# Sequence edits in a minibinder against a UspA domain-containing protein

The target was a bacterial UspA domain-containing protein, a member of the universal stress protein family. The binder was a helical minibinder of 83 residues.

Target sequence: MATLLYPTRGGDTTYRNQDRACDLAKELGADILLLYVGNVHFLDHIAGPVHVEVLQKELDEMAEFLLAVAEERVQKSGVKAKRLIKHGGFREALKETIQEFGVSAVVLGRPAHDTALTTIEYISNIAKSIPAELNIESFVVHEGQIVEHYQPSTTENTE

Starting binder sequence: SDEIIFELYEAYRRGNYRGMVDQVEKLTKKEAKRFFRKLKRKEEAGEEDGDEEYQRFAIFVMVLLIALFGIDADDDDDDDDDQ

Modelled complex:
């Protein structure tokens, strides 16, 4: 059974890209794993240590709700889904999840609203690195369309 | 406006995160950016010092706005009214 990883923050603005990930999952014969990564960088700058712990718990509850709604949408489209919450750096969470769950493909979404060039480059660089480091294919989707696609090769081991 | 803030705060205090999401999703991106900046300025100015619940609420809403609208938390670009 193949697994497609779709990291998402949830919410209506993510559903065009999610629907494309569902189409890909059907084409690849895969289930979808929905991953939310709780990144505390913003919280470290603005909240005290006590606030960070309480806020993280509250934000996890929100994330569980948003992912549950997203999961239901995926399942109604005819694709099996699971959801997962991780904390920490985005790239590290992806790597851990890919290895732990035997992920065969990753779909990265660009946000629906105005996206800064540095964010576009960040997402693209992650997508490029995944096949070389983890030997699976990656896709980038924007406004429901695949805009980048990278595949593993046999010789991607030099830096 | 103040009415939206009051409704969001009441929902937050009850743990009604679904209600918060429903209300926030009705905003346009321009409105969401303006709201985010307002909350960020109040936090930086320390206007809510001594009210820990409200401080957590304001930060929670800022994170929710980032999650739903893709707002770059470090992007201080001034609104371009050409939109």
């Amino acid at each position: 059974m193949a697994t497609l990883l779709y990291p998402t923050r949830g919410g209506d603005t993510t559903y065009r890209n999610q629907d494309r990930a569902c189409d890909l999952a059907k084409e690849l014969g895969a289930d979808i794993l929905l991953l939310y990564v709780g990144n505390v960088h913003f919280l470290d700058h603005i909240a005290g240590p006590v606030h960070v712990e309480v806020l993280q718990k509250e934000l996890d509850e929100m994330a569980e709700f948003l992912l549950a709604v997203a999961e239901e949408r995926v399942q109604k489209s005819g694709v099996k889904a699971k959801r997962l919450i991780k904390h920490g750096g985005f790239r590290e969470a992806l790597k851990e999840t890919i290895q732990e769950f035997g992920v065969s493909a990753v779909v990265l979404g660009r946000p629906a609203h105005d996206t800064a060039l540095t964010t576009i480059e960040y997402i693209s660089n992650i997508a490029k690195s995944i096949p070389a480091e983890l030997n699976i294919e990656s896709f980038v989707v924007h406004e429901g369309q695949i805009v980048e696609h990278y595949q593993p090769s046999t010789t991607e081991n030099t830096e | 406006s103040d009415e939206i803030i009051f409704e969001l705060y009441e929902a937050y205090r009850r743990g009604n995160y679904r209600g918060m999401v429903d209300q926030v999703e009705k905003l346009t991106k321009k409105e969401a950016k303006r709201f985010f900046r307002k909350l960020k300025r109040k936090e930086e100015a320390g206007e809510e010092d001594g009210d820990e619940e409200y401080q957590r609420f304001a930060i929670f809403v800022m994170v929710l706005l980032i999650a739903l609208f893709g707002i770059d938390a470090d992007d201080d670009d001034d609104d371009d009214d050409d939109q």

The starting design covered a mixed surface of the target. Its center was greasy, built from F42, I46, L55, L59, M62, F65 and L66. Around this lay acidic residues (D12, E58, E61 and D114), the basic R9, and two histidines, H51 and H113. Binder helix 4 supplied most of the contacts, and helices 1, 2 and 3 supplied the rest.

Each variant was compared with the parent, meaning the best design up to that point. The structures and the direction of every binding change were computed; none was confirmed by measurement.

## 1. E52K and F60W

E52K with F60W likely made the binder, relative to the parent, a much looser one. Both positions lie on binder helix 4. In the parent, E52 rested against target H51, while F60 sat among target E58, L59 and M62. The variant could not be placed reliably on the target, so no new contacts can be described for K52 or W60. One possible reason is that the larger tryptophan did not fit the space that phenylalanine had filled. The edits were made together, so the loss cannot be assigned to either, and the starting design remained the parent.

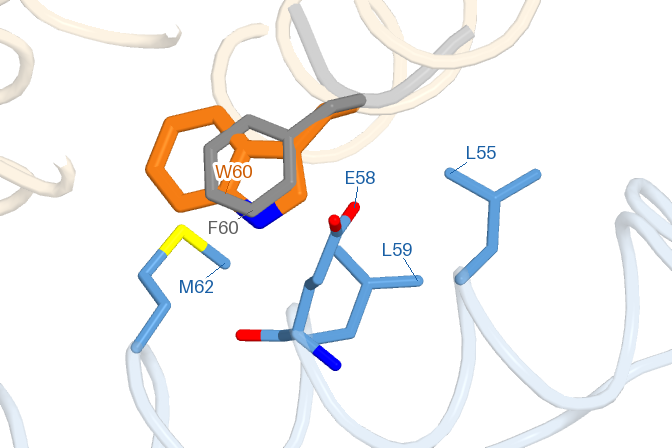
F60W in close-up, with the old side chain in gray, the new one in orange and target residues L55, E58, L59 and M62 in blue. Here and below, any dashes link polar atoms that lie close in one sampled model; some don't hold up in repeat predictions, and the text doesn't count them.

## 2. D22N, K29P and A67Q

In short, the variant with D22N, K29P and A67Q was predicted to bind the target better. D22, on helix 2, had no steady target contact, and neither did N22. K29, on helix 3, had packed on target H113, a contact that P29 did not keep. On helix 4, A67 had packed only on target R9; Q67 kept that contact, also packed on target Y36 and formed a hydrogen bond to it. Glutamine's polar side chain can hydrogen bond where alanine's cannot, which may have helped, although the three edits were not separated. All three were carried forward in the new parent.

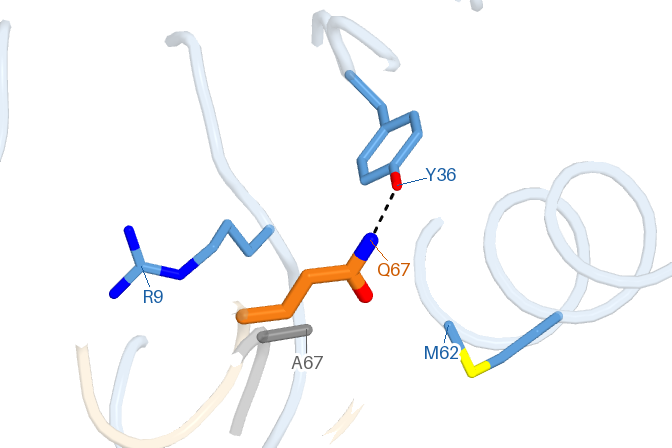
A67Q in close-up, with target residues R9, Y36 and M62.

## 3. E25Q

Following E25Q, predicted binding to the target was essentially unaltered. In the parent, E25 on helix 2 lay near target D12, placing two negative charges close together. Q25 is neutral and made only light contact with target G11 and D12. Removing the like charge might have been expected to help, but the weak new contacts may have offered little in its place. The parent kept E25.

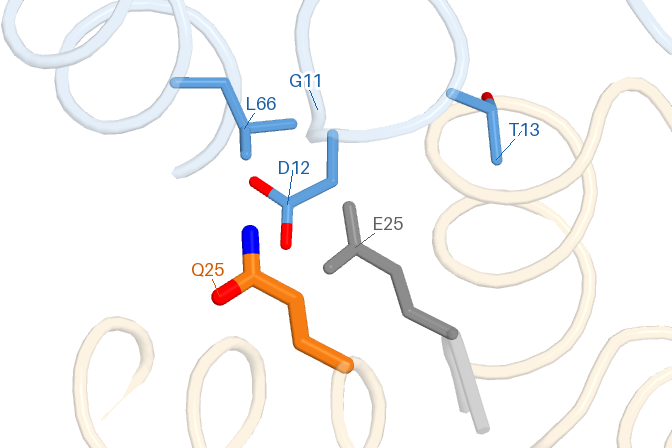
E25Q in close-up, with target residues G11, D12, T13 and L66.

## 4. P29A and A73I

When P29A and A73I were modeled together, the complex with the target was predicted to be about as stable as before. Position 29, on helix 3, had no steady target contact with either proline or alanine. A73, in a loop, packed on target F42, and the larger I73 packed on the same residue. Elsewhere, binder I59 lost its contact with target I46. That loss may have offset any benefit from the added greasy surface at position 73. Neither edit was kept.

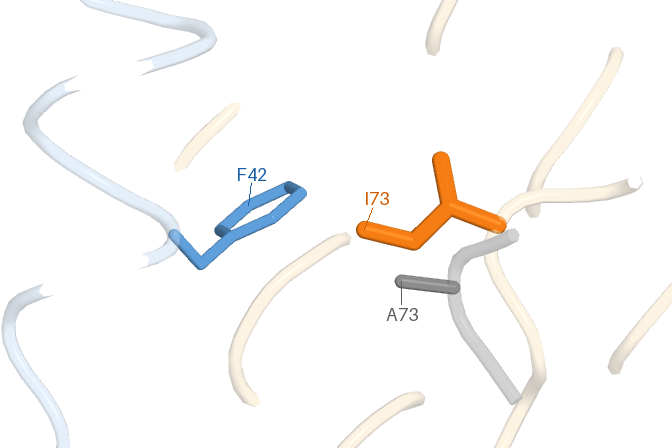
A73I in close-up, with target residue F42.

## 5. V21W

V21W likely made the binder neither tighter nor looser than the parent. V21, on helix 2, packed on target L66. W21 reached further, packing on target R9, M62 and L66, and binder Q55 gained packing on target H51. The binder also shifted on the target's surface. The contact list alone would suggest a gain, so it does not explain the unchanged prediction; the shift may have carried a cost elsewhere. The parent kept V21.

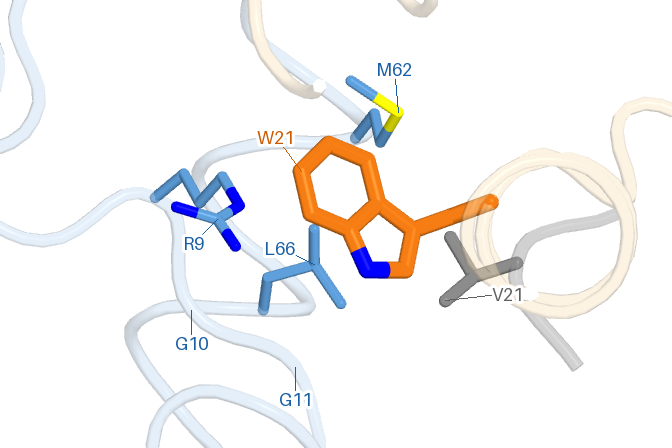
V21W in close-up, with target residues R9, G10, G11, M62 and L66.

## 6. Y17E

In short, the Y17E variant was predicted to bind the target far worse. Y17, on helix 2, packed on target E61 and M62 in the parent. With glutamate there, the model gave no dependable placement of the binder. Glutamate lacks the aromatic ring that had covered M62, and that missing surface is a likely reason for the drop. As this was a single edit, the predicted loss belongs to position 17. The parent kept Y17.

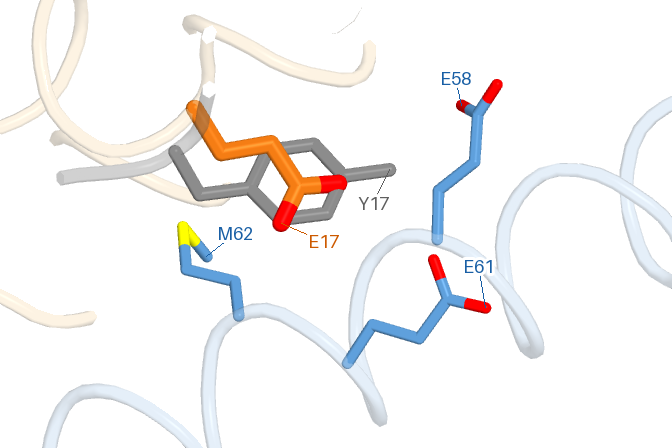
Y17E in close-up, with target residues E58, E61 and M62.

## 7. F69Y

Following F69Y, predicted binding was about the same. F69, near the end of helix 4, had no steady target contact in the parent. Y69 packed on target H113, and its backbone, not its side chain, formed a hydrogen bond to that same residue. These contacts did not translate into a predicted gain, and nothing in the contact list explains why. The edit was not carried forward.

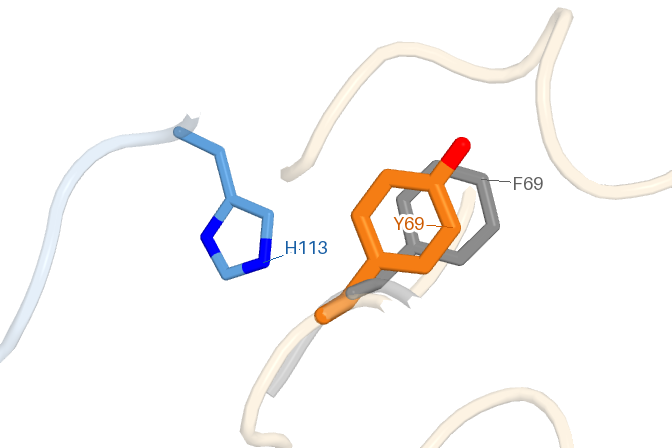
F69Y in close-up, with target residue H113.

## 8. E25L, E52D and L64E

When E25L, E52D and L64E were modeled together, the complex was predicted to be strongly destabilized. In the parent, E25 lay near target D12, E52 packed on H51 and L64 packed on M62. The variant had no reliable pose, so the fate of these contacts is unknown. A charged glutamate in place of leucine beside greasy M62 is a plausible contributor. The three edits came together, however, and none can be singled out. The parent stayed as it was.

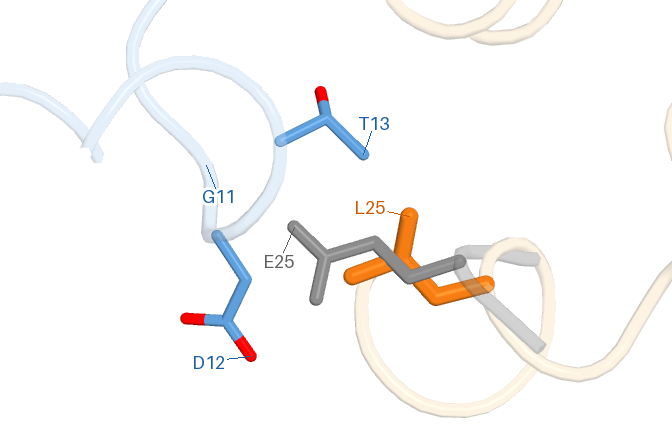
E25L, laid onto the earlier design's pose, with target residues G11, D12 and T13.

## 9. E52T, I59W and F60G

E52T, I59W and F60G likely made the binder, relative to the parent, a much looser one. All three positions are on helix 4. E52 had packed on target H51, I59 on I46, A47 and L55, and F60 on E58, L59 and M62. The model again failed to settle on a pose. Glycine has no side chain to replace phenylalanine's greasy surface, which may account for part of the loss. The separate effects of T52 and W59 remain unknown, and none of the edits was retained.

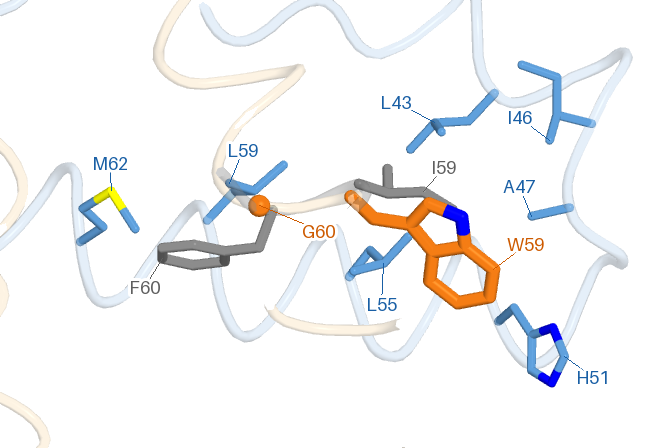
I59W and F60G in close-up, with target residues L43, I46, A47, H51, L55, L59 and M62.

## 10. E25D

In short, the E25D variant was predicted to bind the target about as well as the parent. E25 had lain near target D12 without a favorable contact of its own. D25 packed on target T13 and hydrogen bonded to T13 and H113, and its backbone made a further hydrogen bond to H113. The richer set of contacts brought no predicted gain, and the contacts do not show what offset it. The parent kept the longer glutamate.

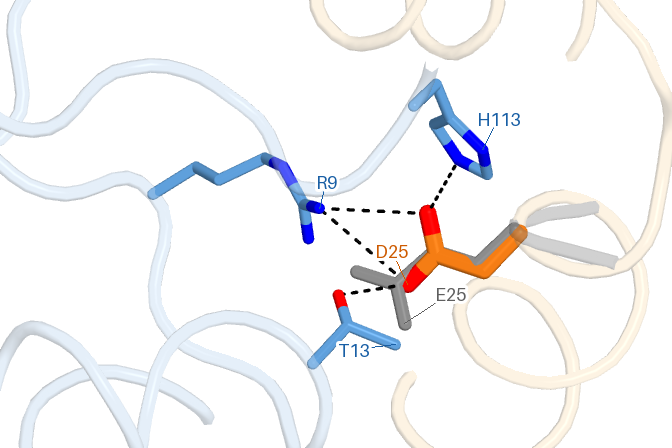
E25D, with the old binder laid onto the new pose and target residues R9, T13 and H113.

## 11. R18E and P29A

Following R18E and P29A, predicted binding was about the same. R18, on helix 2, had packed on target F65. E18 packed on both F65 and L66, but its negative charge came close to that of target D12. The added greasy contact and the like charges may have roughly cancelled. A29 made only glancing contact with target D114, where P29 had no steady contact. Neither edit was kept.

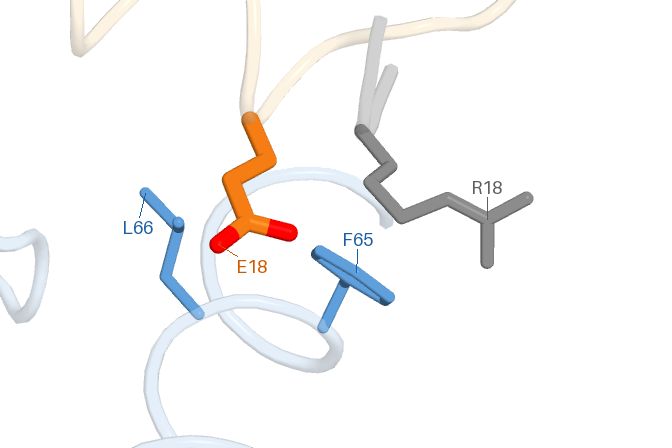
R18E in close-up, with target residues F65 and L66.

## 12. F36T

When F36T was modeled, the complex with the target was predicted to be unaffected overall. F36, on helix 3, only grazed target F42, and T36 had no steady contact at all. Elsewhere, binder E52 gained hydrogen bonds to the side chain and backbone of target H51, while R56 lost its packing on H51 and Q67 its packing on Y36. Since F36 had contributed so little contact, there was probably little to lose. The parent kept F36.

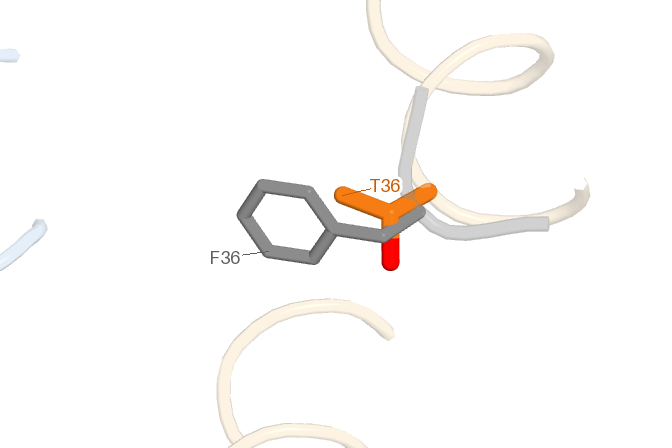
F36T, with the old binder laid onto the new pose; no target residue is close enough to be drawn.

## 13. Y12S and Y17T

Y12S with Y17T likely made the binder, relative to the parent, a much looser one. Y12, on helix 1, had packed on and hydrogen bonded to target E58. Y17 had packed on E61 and M62. No trustworthy pose emerged with serine and threonine in their places. Both edits replaced an aromatic ring with a small polar side chain, and the lost surface probably mattered. The Y17E variant had already pointed to position 17, but this pair does not show how much Y12S added. Both tyrosines stayed in the parent.

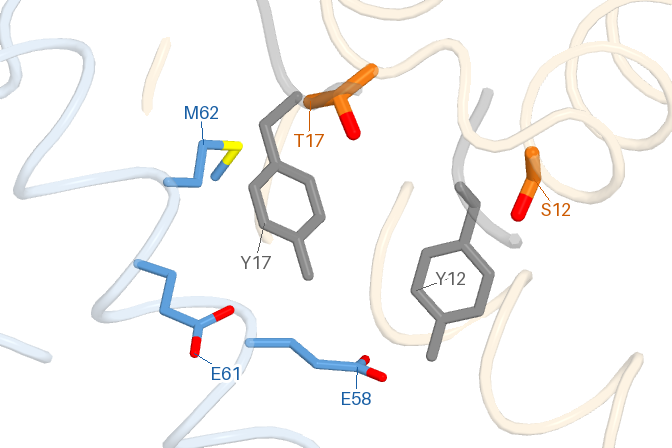
Y17T and Y12S in close-up, with target residues E58, E61 and M62.

## 14. I59V, F60L and I66L

In short, the variant with I59V, F60L and I66L was predicted to bind the target worse. This time the pose was clear enough to compare. V59 kept target I46 and L55 but lost A47. L60 kept E58 and M62 but lost L59. L66 packed on F42, just as I66 had. Smaller side chains at positions 59 and 60 may have left the greasy surface less fully covered, though the edits were not tested apart. The parent was unchanged.

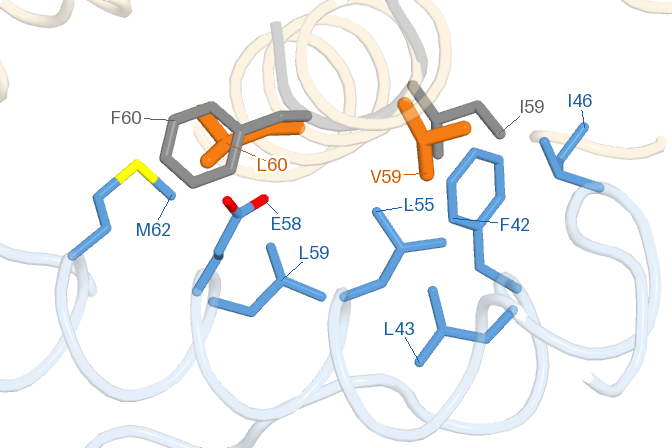
I59V and F60L in close-up, with target residues F42, L43, I46, L55, E58, L59 and M62.

## 15. E43Q and L68F

Following E43Q and L68F, predicted binding to the target was enhanced. Position 43, on helix 3, brushed target I46 with either glutamate or glutamine. On helix 4, L68 had made slight contact with target R9, G10 and T13, whereas F68 packed firmly on R9. The broader aromatic side chain offers R9 more surface, a plausible source of the gain, but E43Q was not tested alone. Both edits were carried into the new parent.

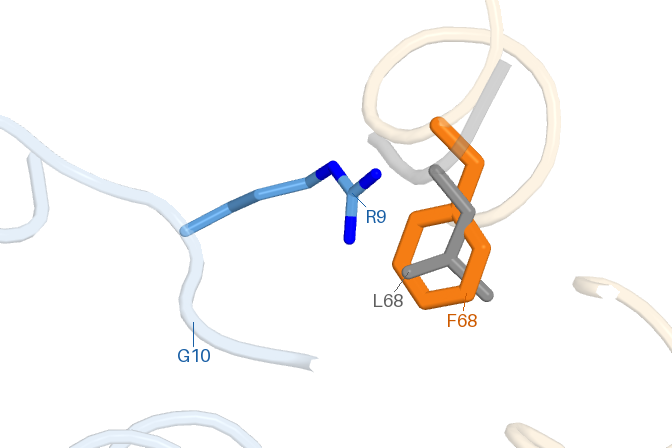
L68F in close-up, with target residues R9 and G10.

## 16. L64V

When L64V was modeled, the complex with the target was predicted to be stabilized. On helix 4, V64 packed on target M62, as L64 had. Other contacts changed: binder E25 packed on G11 and hydrogen bonded to the backbone of T13, and E52 packed on V50. In exchange, P29 lost contact with D114, R56 with H51 and I59 with A47. Valine's smaller size may have let neighboring parts of the binder settle differently, but the mixed contacts do not settle the matter. The single edit was carried forward.

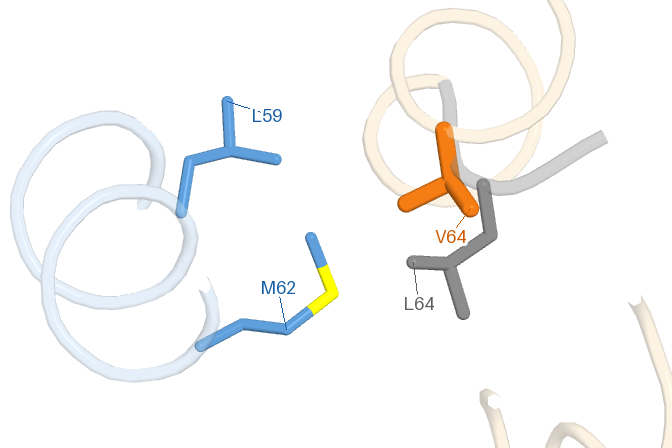
L64V in close-up, with target residues L59 and M62.

## 17. Y12L, Q67N and F68L

Y12L, Q67N and F68L likely made the binder, relative to the parent, a much looser one. L12 lost all steady contact with target E58, which Y12 had packed on and hydrogen bonded to. Q67 had packed on Y36 and hydrogen bonded to the backbone of V37; N67 instead hydrogen bonded to Y36, with its backbone bonding to R9. L68 kept R9 but lost L66. Contacts made by E25 with G11 and T13, and by E52 with H51, also disappeared. Leucine cannot replace tyrosine's side-chain hydrogen bond, a likely part of the loss, but the edits were not separated. The parent was retained.

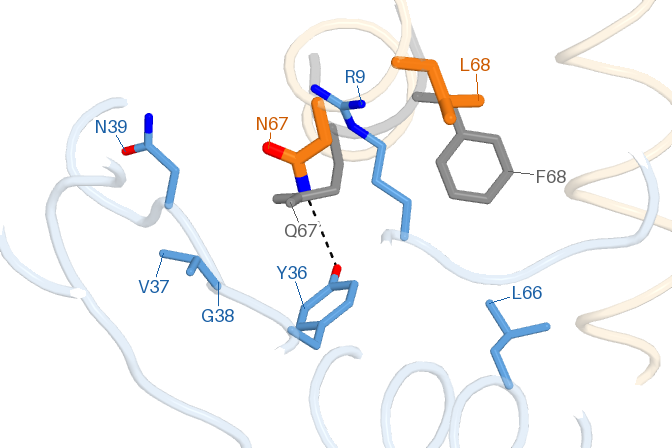
Q67N and F68L in close-up, with target residues R9, Y36, V37, G38, N39 and L66.

## Final design

The best design overall was the L64V variant, which carried D22N, K29P, E43Q, L64V, A67Q and L68F. It was predicted to bind far more tightly than the starting design.

Final binder sequence: SDEIIFELYEAYRRGNYRGMVNQVEKLTPKEAKRFFRKLKRKQEAGEEDGDEEYQRFAIFVMVVLIQFFGIDADDDDDDDDDQ

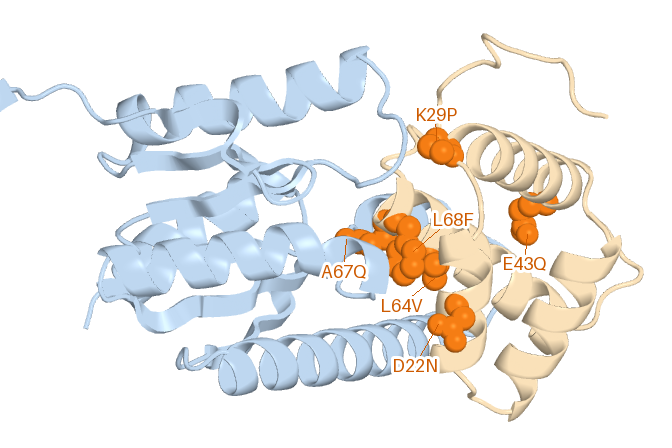
The whole final complex, with the target in pale blue, the binder in pale orange and the side chains that differ from the start as orange spheres.

## What this target wants from a binder

The predictions favor a greasy, well-filled center with polar contacts at its edges. On helix 2, position 17 calls for tyrosine against target E61 and M62: glutamate alone was costly, and threonine failed alongside Y12S. Tyrosine also looks valuable at position 12, where it packs on and hydrogen bonds to E58, though its replacements were tested only in combinations.

On helix 4, the predictions favor isoleucine at 59, facing I46, V50 and L55, and phenylalanine at 60, facing L55, E58, L59 and M62. Every variant that changed F60 was predicted to be worse, but always with other edits. At 64, valine was favored over leucine against M62; glutamate there appeared only in a poor combination. Glutamine at 67, reaching Y36 and V37, and phenylalanine at 68, against R9 and L66, arrived in favorable groups, so their individual shares remain uncertain. Glutamate at 52, beside H51, is best kept for now, since its replacements appeared only in poor combinations.

Other positions seem more forgiving. Position 25 tolerated glutamine or aspartate, 21 tolerated tryptophan, 36 threonine and 69 tyrosine, all without a predicted gain. The pairs containing R18E or A73I were also neutral. The main things to avoid are losing the aromatic ring at 17 and, more tentatively, shrinking the greasy side chains at 59 and 60 or placing an acid beside M62. Extra contacts alone are a poor guide: several variants gained them with no predicted improvement.